# An antibody Fv against FtsZ-localized protein A

The target was the GST N-terminal domain of FtsZ-localized protein A from Caulobacter vibrioides. Its site comprised a polar loop, neighboring strands and one face of a helix.

Target sequence: VERTLHHFPLDPASRQVRLALGEKRLPFVEMQVRYWEMPPEFTSLNPSGMPPVLVETKHQRNLVICETRAILEHIEETETEPP

Starting Fv: VH: EVQLVESGGGLVQPGGSLRLSCAASGFDFFNYRMNWVRQAPGKGLEWVGEINIKLVLYTTHYAESVKGRFTISRDDSKNSLYLQMNSLKTEDTAVYYCARQNNLIVPGQDNIDDDGPWGQGTTVTVSS VL: DIVMTQTPLSLSVTPGQPASISCKSSQSLQDDDGTNYLNWVLQKPGQSPQRLIYEASNRDSGVPDRFSGSGSGTDFTLKISRVEAEDVGVYYCMQDFSPLTFGQGTKLEIK

In silico complex, binder last:
């Protein structure tokens, strides 16, 4: 599973997600988003238009997880191999 | 109306280069994984390569037969997909199609599979 | 790469009779949620390919209900309950579990 975190450095919610991924030792790539420019690839899939957004890629599918609480719950449920 | 229109095909000698384009309209191009598929005369369909969306860094993959010679790119601001073909061989002679692929899953939403249509194709002939 | 093998490669059918096409993959196309990433594509004479079936058994919009897909894992079947003249063309199975690969194609002709 490949992970891309769309974030902004000064956003506390983005930091929470980054720390949760780190605590679970889940590898990811960070991508800074200029949400104030309303880039369509970001805003079309994310109703708030705000970071963070986590994208997980597996088997030709991109799972897009918006909303900080949903992302944190998803990370918590993710099994690491081995635990 | 969703449309994909390929262009840029032509006759080229072995070792030459061509750049194909695929113009997209009627949908949010930036949300779709895009594929190039080719069909040699009288033969079946063969996948050439793909390019994913910006959200996952435009990652690309290629068929082994074209790796190192072909490069796929896209310009989301122009709704355009490109195939740069270098070091062309006679076996690259084919009709080249572009095809969109919906691959997004958003939890809590109806994730409708709306792949297609394919473009009409553009013909590449590599011969001396 | 996932290799897709179709049988038969050619089929000649009397109008109104059924037709069946088999597709086998070199690896399972089934994801953890049970979804089978197998598609059926038709290329009518002189036309671009068009998808008929996705996820092994779901008909695309506008596809007549005489077309049905079945199977799971590595073995898949496309059935046409009553072949019509408009069904002529080449049928391909295609997987999208990994980067796309196609079967060899099955040419359907009317007797």
């Amino acid at each position: 599973v490949e992970r891309t975190l769309h974030h902004f450095p000064l956003d506390p919610a983005s930091r929470q997600v980054r720390l949760a991924l780190g605590e679970k030792r889940l590898p990811f790539v960070e991508m800074q988003v200029r949400y104030w420019e309303m880039p369509p690839e970001f805003t079309s899939l994310n109703p708030s238009g705000m970071p963070p957004v986590l994208v997980e890629t597996k088997h030709q599918r991109n799972l897009v997880i918006c909303e900080t609480r949903a992302i944190l719950e998803h990370i918590e449920e993710t099994e690491t191999e081995p635990p | 109306e969703v449309q994909l229109v390929e262009s840029g095909g032509g006759l080229v000698q072995p070792g030459g280069s061509l750049r194909l384009s695929c113009a997209a309209s009627g949908f949010d191009f930036f949300n779709y994984r895009m594929n190039w598929v080719r069909q040699a005369p009288g033969k079946g369909l063969e996948w050439v390569g793909e390019i994913n969306i910006k959200l996952v860094l435009y990652t690309t993959h290629y068929a082994e037969s074209v790796k190192g010679r072909f490069t796929i790119s896209r310009d989301d601001s122009k709704n355009s997909l490109y195939l740069q073909m270098n070091s062309l061989k006679t076996e690259d002679t084919a009709v080249y199609y572009c095809a969109r692929q919906n691959n997004l899953i958003v939890p809590g939403q109806d994730n409708i599979d709306d792949d297609g249509p394919w473009g009409q194709g553009t013909t590449v002939t590599v011969s001396s | 790469d996932i290799v897709m093998t179709q049988t038969p490669l050619s089929l000649s059918v009397t109008p109104g009779q059924p037709a069946s096409i088999s597709c086998k993959s070199s690896q399972s196309l089934q994801d953890d949620d049970g979804t089978n990433y197998l598609n059926w594509v038709l290329q009518k004479p002189g036309q671009s390919p068009q998808r008929l079936i996705y996820e092994a058994s779901n008909r695309d919009s506008g596809v007549p209900d005489r077309f049905s897909g079945s199977g799971s894992g590595t073995d898949f079947t496309l059935k046409i309950s009553r072949v019509e003249a408009e069904d002529v063309g080449v049928y391909y199975c295609m997987q999208d579990f990994s980067p796309l690969t196609f079967g060899q194609g099955t040419k359907l002709e009317i007797k």

All structures and binding outcomes described here were computed, and none was measured. Binder residues carry H: or L: for the heavy or light chain, target residues have no prefix, and numbering is sequential along each chain.

In the starting model, the light chain faced the target's polar stretch from Lys58 to Arg61. CDR-H3 paired with the backbone of Asn62 and Val64, while CDR-H1 and CDR-H2 reached the helix around Glu41. Each variant was made from and compared with the reference, the best design up to that point.

1. H:Glu50Tyr/H:Lys54Val/L:Asp96Trp replaced a hydrogen-bond partner of Gln60 and salt-bridge partners of Glu41 and Arg61, respectively. Predicted affinity was about the same, and the starting design remained the reference. H:Tyr50 still bonded to Gln60, H:Val54 touched Glu41, and L:Trp96 lay against Gln60 and Arg61. New packing may have offset the lost salt bridges.

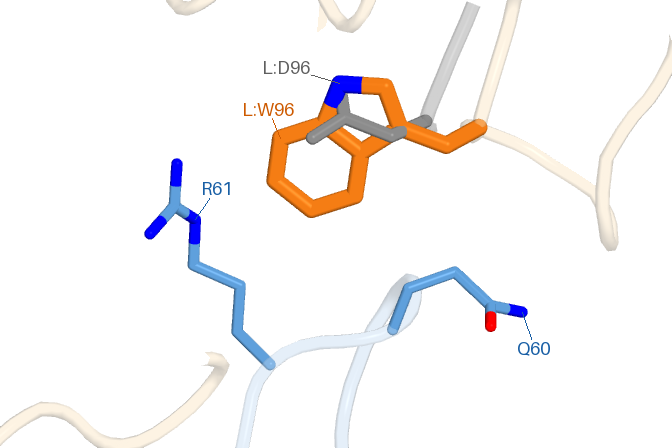
L:Asp96Trp beside Gln60 and Arg61, with the old side chain gray, the new one orange and target residues blue. Only one of the repeated predictions is pictured each time, with dashes for its possible hydrogen bonds; the discussion ignores those that don't recur across predictions.

2. In H:Phe30Tyr/H:Arg33Met/L:Asp31Ser, the phenylalanine had rested on Pro40, Glu41 and Ser44, the arginine had hydrogen-bonded to Gln60, and the aspartate had grazed His59. Predicted binding was stronger, making this the reference. H:Tyr30 retained Pro40 and Glu41, H:Met33 only brushed Gln60, and L:Ser31 made no lasting contact. H:Asn103 gained a hydrogen bond to the Gln60 backbone. Removing a positive charge near this basic loop may have helped, although no edit was isolated.

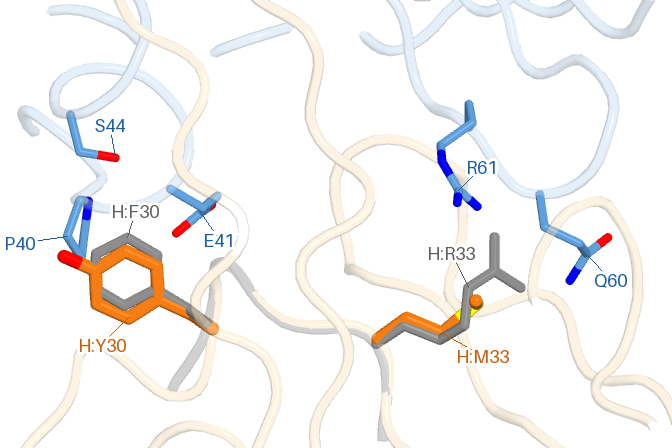
H:Phe30Tyr/H:Arg33Met with Pro40, Glu41, Ser44, Gln60 and Arg61.

3. H:Asp114Tyr/L:Phe97Tyr changed an aspartate without a regular target partner and a phenylalanine lying against His59. Predicted affinity held level, and neither edit was kept. H:Tyr114 also found no partner. L:Tyr97 added a hydrogen bond to His59, perhaps balanced by the loss of one between H:Asn31 and Ser44.

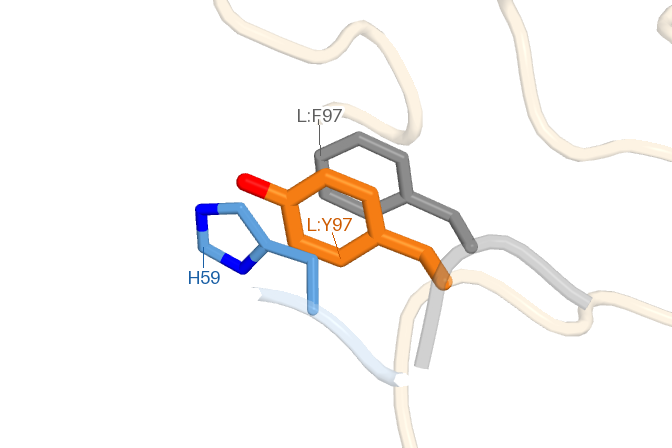
L:Phe97Tyr beside His59.

4. L:Tyr37Gln/L:Phe97Tyr altered rings that touched Arg61 and His59, respectively. Predicted affinity rose slightly, and both edits were carried forward. L:Gln37 hydrogen-bonded to the His59 backbone, and L:Tyr97 also bonded to that residue. Arg61 gained salt bridges with L:Asp33 and L:Glu55 and a hydrogen bond with L:Thr35. The slimmer glutamine may have let these polar groups gather around the arginine.

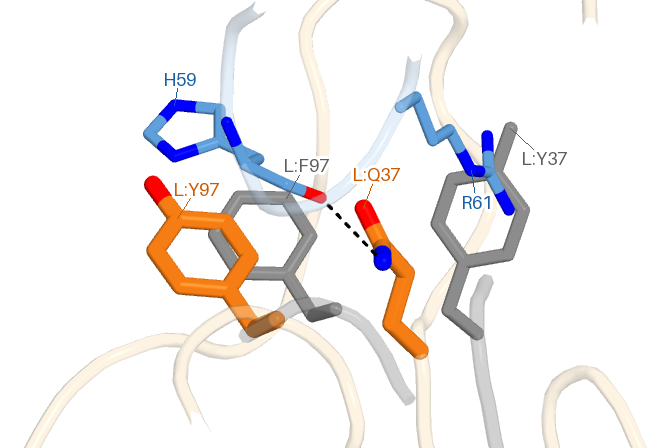
L:Tyr37Gln/L:Phe97Tyr with His59 and Arg61.

5. H:Met33His/H:Lys54Arg exchanged a methionine at the edge of Gln60 and the lysine that contacted Met31 and paired with Glu41. Predicted binding was essentially unchanged, so the reference stood. The histidine remained peripheral and the arginine reproduced the salt bridge, suggesting that either long, basic side chain could serve at H:54.

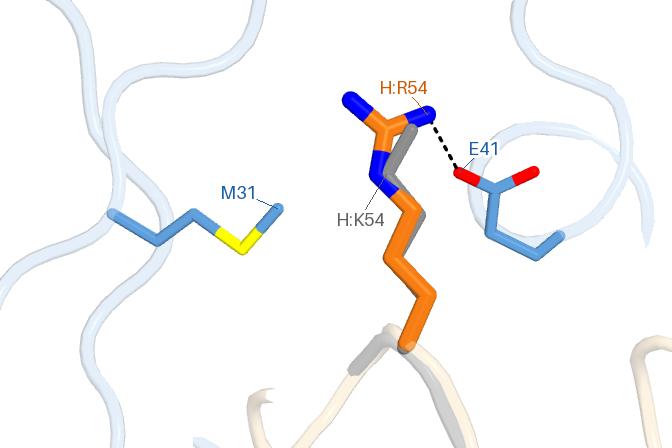
H:Lys54Arg with Met31 and Glu41.

6. H:Val106Leu lengthened a side chain that scarcely reached Leu45 and Val64. Predicted affinity stayed about level, and the edit was set aside. Leucine settled against Val64, but CDR-H2 lost contacts with Val29 and Met31, possibly cancelling the gain.

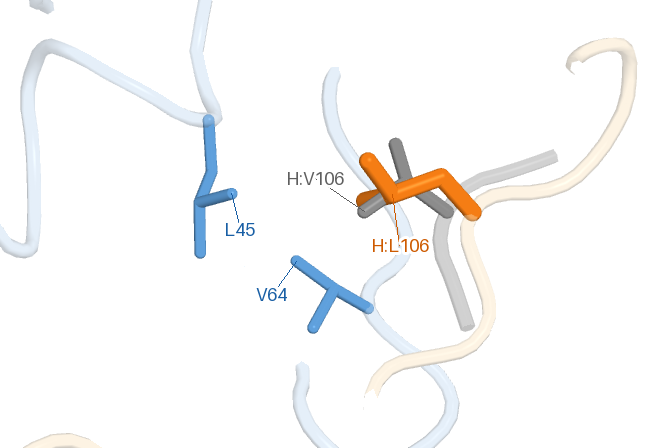
H:Val106Leu with Leu45 and Val64.

7. In H:Tyr30Phe/L:Thr35Asn/L:Gln37Tyr, the tyrosine had covered Pro40 and Glu41, the threonine had bonded to Arg61, and the glutamine to the His59 backbone. Predicted affinity fell, and the reference was retained. H:Phe30 kept its hold on the helix, but both light-chain hydrogen bonds disappeared, as did the salt bridges from L:Asp33 and L:Glu55 to Arg61. Undoing the polar network of variant 4 was a likely cause.

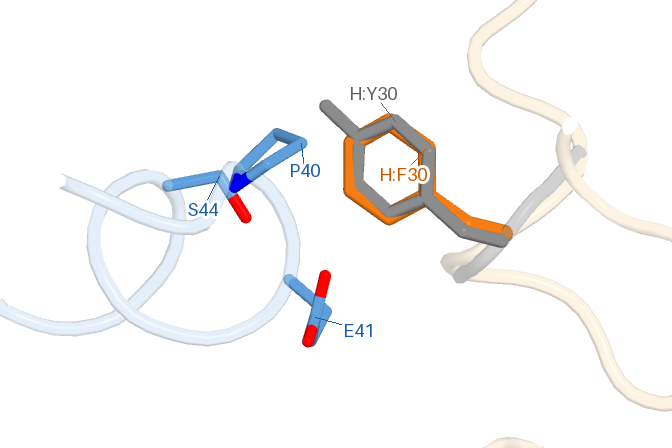
H:Tyr30Phe with Pro40, Glu41 and Ser44.

8. H:Lys54Pro/L:Thr35Asn/L:Tyr97Phe replaced the salt-bridge partner of Glu41 and hydrogen-bond partners of Arg61 and His59. Predicted binding was far weaker, and the variant was dropped. All these bonds were lost, and H:Tyr30 slipped from Pro40 and Glu41 toward Ser44. Valine at H:54 had been tolerated in variant 1 without the salt bridge, so proline's backbone constraint, the light-chain losses, or both were more plausible causes.

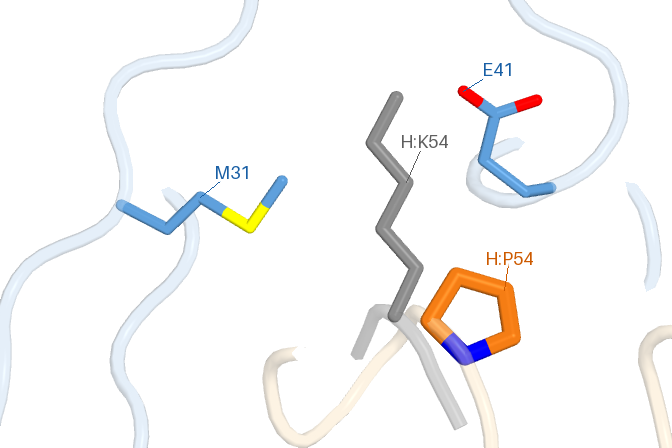
H:Lys54Pro with Met31 and Glu41.

9. H:Ile53Leu/H:Leu55Ile/H:Val106Leu reshaped three aliphatic residues. The first had skimmed Asn62, the second had held His6 by packing and a backbone hydrogen bond, and the third had grazed Leu45 and Val64. A slight rise in predicted affinity made this the reference. H:Leu53 stayed marginal, H:Ile55 added Glu41 and Leu45, and H:Leu106 engaged Leu45 and Val64. Fuller coverage of this nonpolar patch probably helped, although H:Val106Leu alone had made no clear difference.

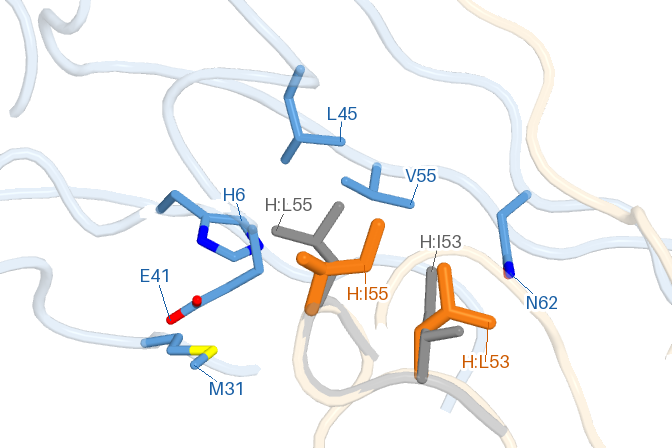
H:Ile53Leu/H:Leu55Ile with His6, Met31, Glu41, Leu45, Val55 and Asn62.

10. H:Asn52Pro/L:Asp32Glu changed a hydrogen-bond partner of Asn62 and the salt-bridge partner of Lys58. Predicted binding hardly moved, and neither edit was adopted. Proline lost touch with Asn62, while glutamate kept the bridge and also lay along Lys58. This and new contacts with Gln60 may have compensated.

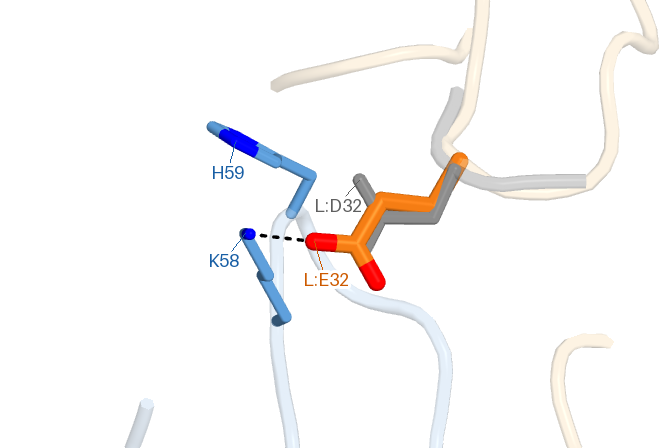
L:Asp32Glu with Lys58 and His59.

11. H:Ile105Trp enlarged a residue that sat against Arg61 and Leu63 while its backbone paired with Asn62 and Val64. Predicted binding was weaker, so isoleucine stayed. Tryptophan preserved those interactions, but Arg61 lost contact with L:Gln37 and its bridge to L:Glu55, and H:Pro107 left Cys66. The bulky indole appeared to disturb its neighbors.

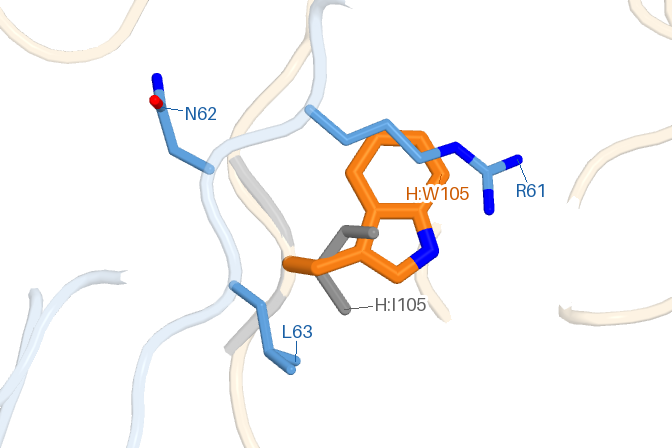
H:Ile105Trp with Arg61, Asn62 and Leu63.

12. L:Pro99Ser replaced a proline in glancing contact with Gln60. Predicted affinity rose slightly, and the variant became the reference. Serine hydrogen-bonded to Gln60 through its backbone, and H:His61 also met that residue, although H:Glu50 traded its hydrogen bond there for packing. Removing the proline ring frees a backbone NH and loosens the chain, either of which could explain the gain.

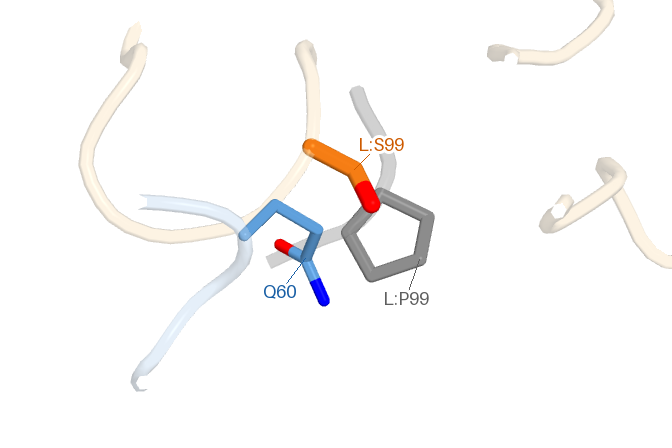
L:Pro99Ser beside Gln60.

13. In H:Ile55Leu/H:Ile105Tyr/H:Gly108Asn, the first isoleucine had touched His6, Glu41 and Leu45, the second had rested on Leu63, and the glycine had no consistent partner. Predicted affinity fell, and the edits were discarded. H:Leu55 exchanged Glu41 and Leu45 for Val55, while H:Asn108 remained unengaged. H:Tyr105 kept the backbone pairing and bonded to Arg61, but H:Leu106 lost Val64. Poorer nonpolar packing may have outweighed the added bond.

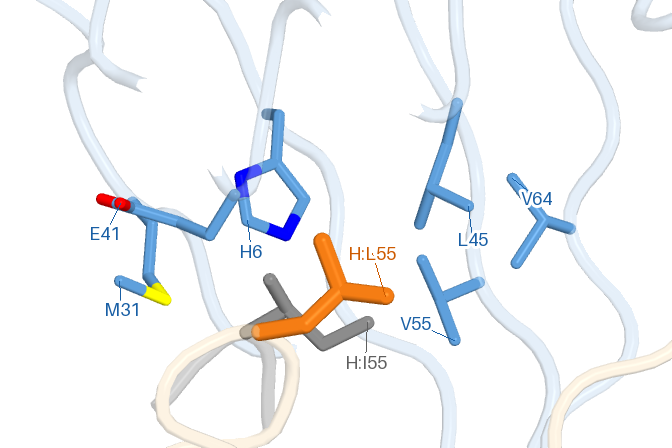
H:Ile55Leu with His6, Met31, Glu41, Leu45, Val55 and Val64.

14. H:Asn31Tyr/H:Ile55Leu/H:Leu104Phe altered the hydrogen-bond partner of Ser44 and two residues bordering Leu45. Predicted binding was much weaker, leaving the reference in place. H:Tyr31 still bonded to Ser44, and H:Phe104 reached Val64 as well as Leu45. However, H:Leu55 again turned to Val55, and contacts with Pro40, Met31 and Val29 were lost elsewhere. The larger rings may have displaced adjacent loops, though their effect could not be separated from the leucine's.

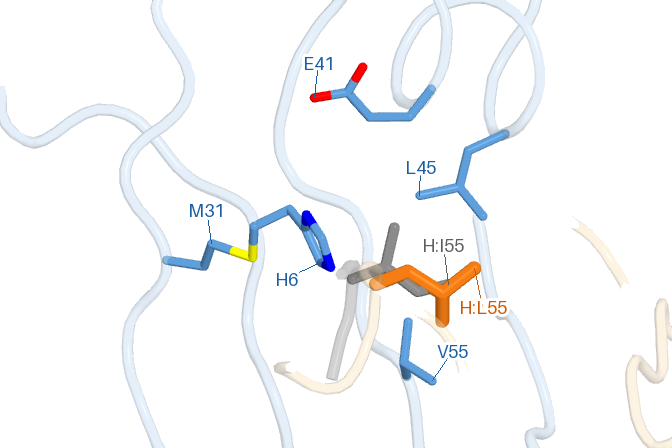
H:Ile55Leu with His6, Met31, Glu41, Leu45 and Val55.

15. H:Tyr30Ile/H:Gln101Ala replaced the ring over Pro40 and Glu41 and a glutamine on the fringe of Arg61. Predicted affinity showed no clear change, and the reference was kept. Isoleucine covered the same helix residues and alanine made no persistent contact, suggesting that neither old side chain was essential.

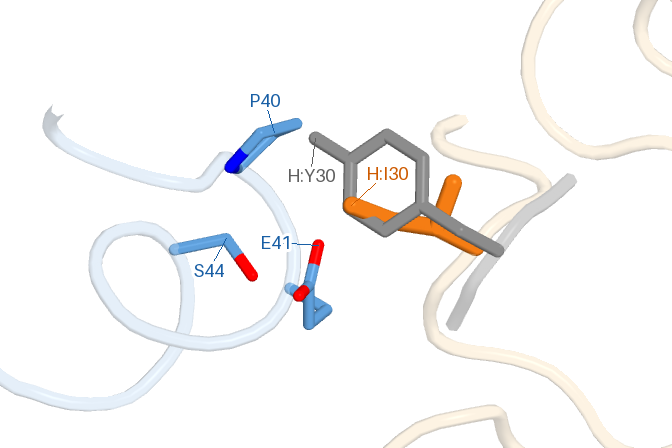
H:Tyr30Ile with Pro40, Glu41 and Ser44.

The best design was variant 12, with a confidently modelled interface and far stronger predicted binding than the start. It carried H:Phe30Tyr/H:Arg33Met/H:Ile53Leu/H:Leu55Ile/H:Val106Leu and L:Asp31Ser/L:Tyr37Gln/L:Phe97Tyr/L:Pro99Ser.

Final Fv: VH: EVQLVESGGGLVQPGGSLRLSCAASGFDFYNYMMNWVRQAPGKGLEWVGEINLKIVLYTTHYAESVKGRFTISRDDSKNSLYLQMNSLKTEDTAVYYCARQNNLILPGQDNIDDDGPWGQGTTVTVSS VL: DIVMTQTPLSLSVTPGQPASISCKSSQSLQSDDGTNQLNWVLQKPGQSPQRLIYEASNRDSGVPDRFSGSGSGTDFTLKISRVEAEDVGVYYCMQDYSSLTFGQGTKLEIK

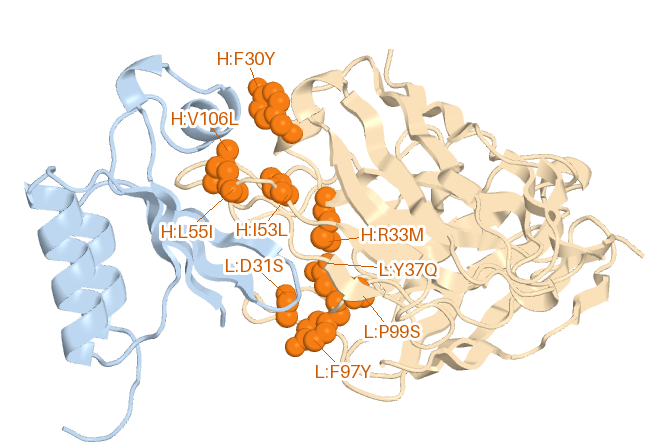
The final complex, with the target pale blue, the binder pale orange and side chains that differ from the start as orange spheres.

Against this target, the predictions favored a CDR-H3 backbone paired with Asn62 and Val64, surrounded by aliphatic side chains: isoleucine at H:105 over Leu63, and isoleucine at H:55 with leucines at H:104 and H:106 around Leu45. Along Lys58 to Arg61 they favored polar partners, namely acids at L:32 and L:96, glutamine at L:37, tyrosine at L:97 and serine at L:99, with an uncharged residue at H:33. There was latitude at H:30 for tyrosine or isoleucine, at H:54 for lysine, arginine or valine, and even at L:96 for tryptophan.

The predictions disfavored tryptophan at H:105 most directly. They also went against combinations containing tyrosine there, proline at H:54, a return to leucine at H:55, added rings at H:31 and H:104, or the loss of light-chain hydrogen bonds to His59 and Arg61. Most of these preferences came from grouped edits, so they applied more securely to combinations than to single residues.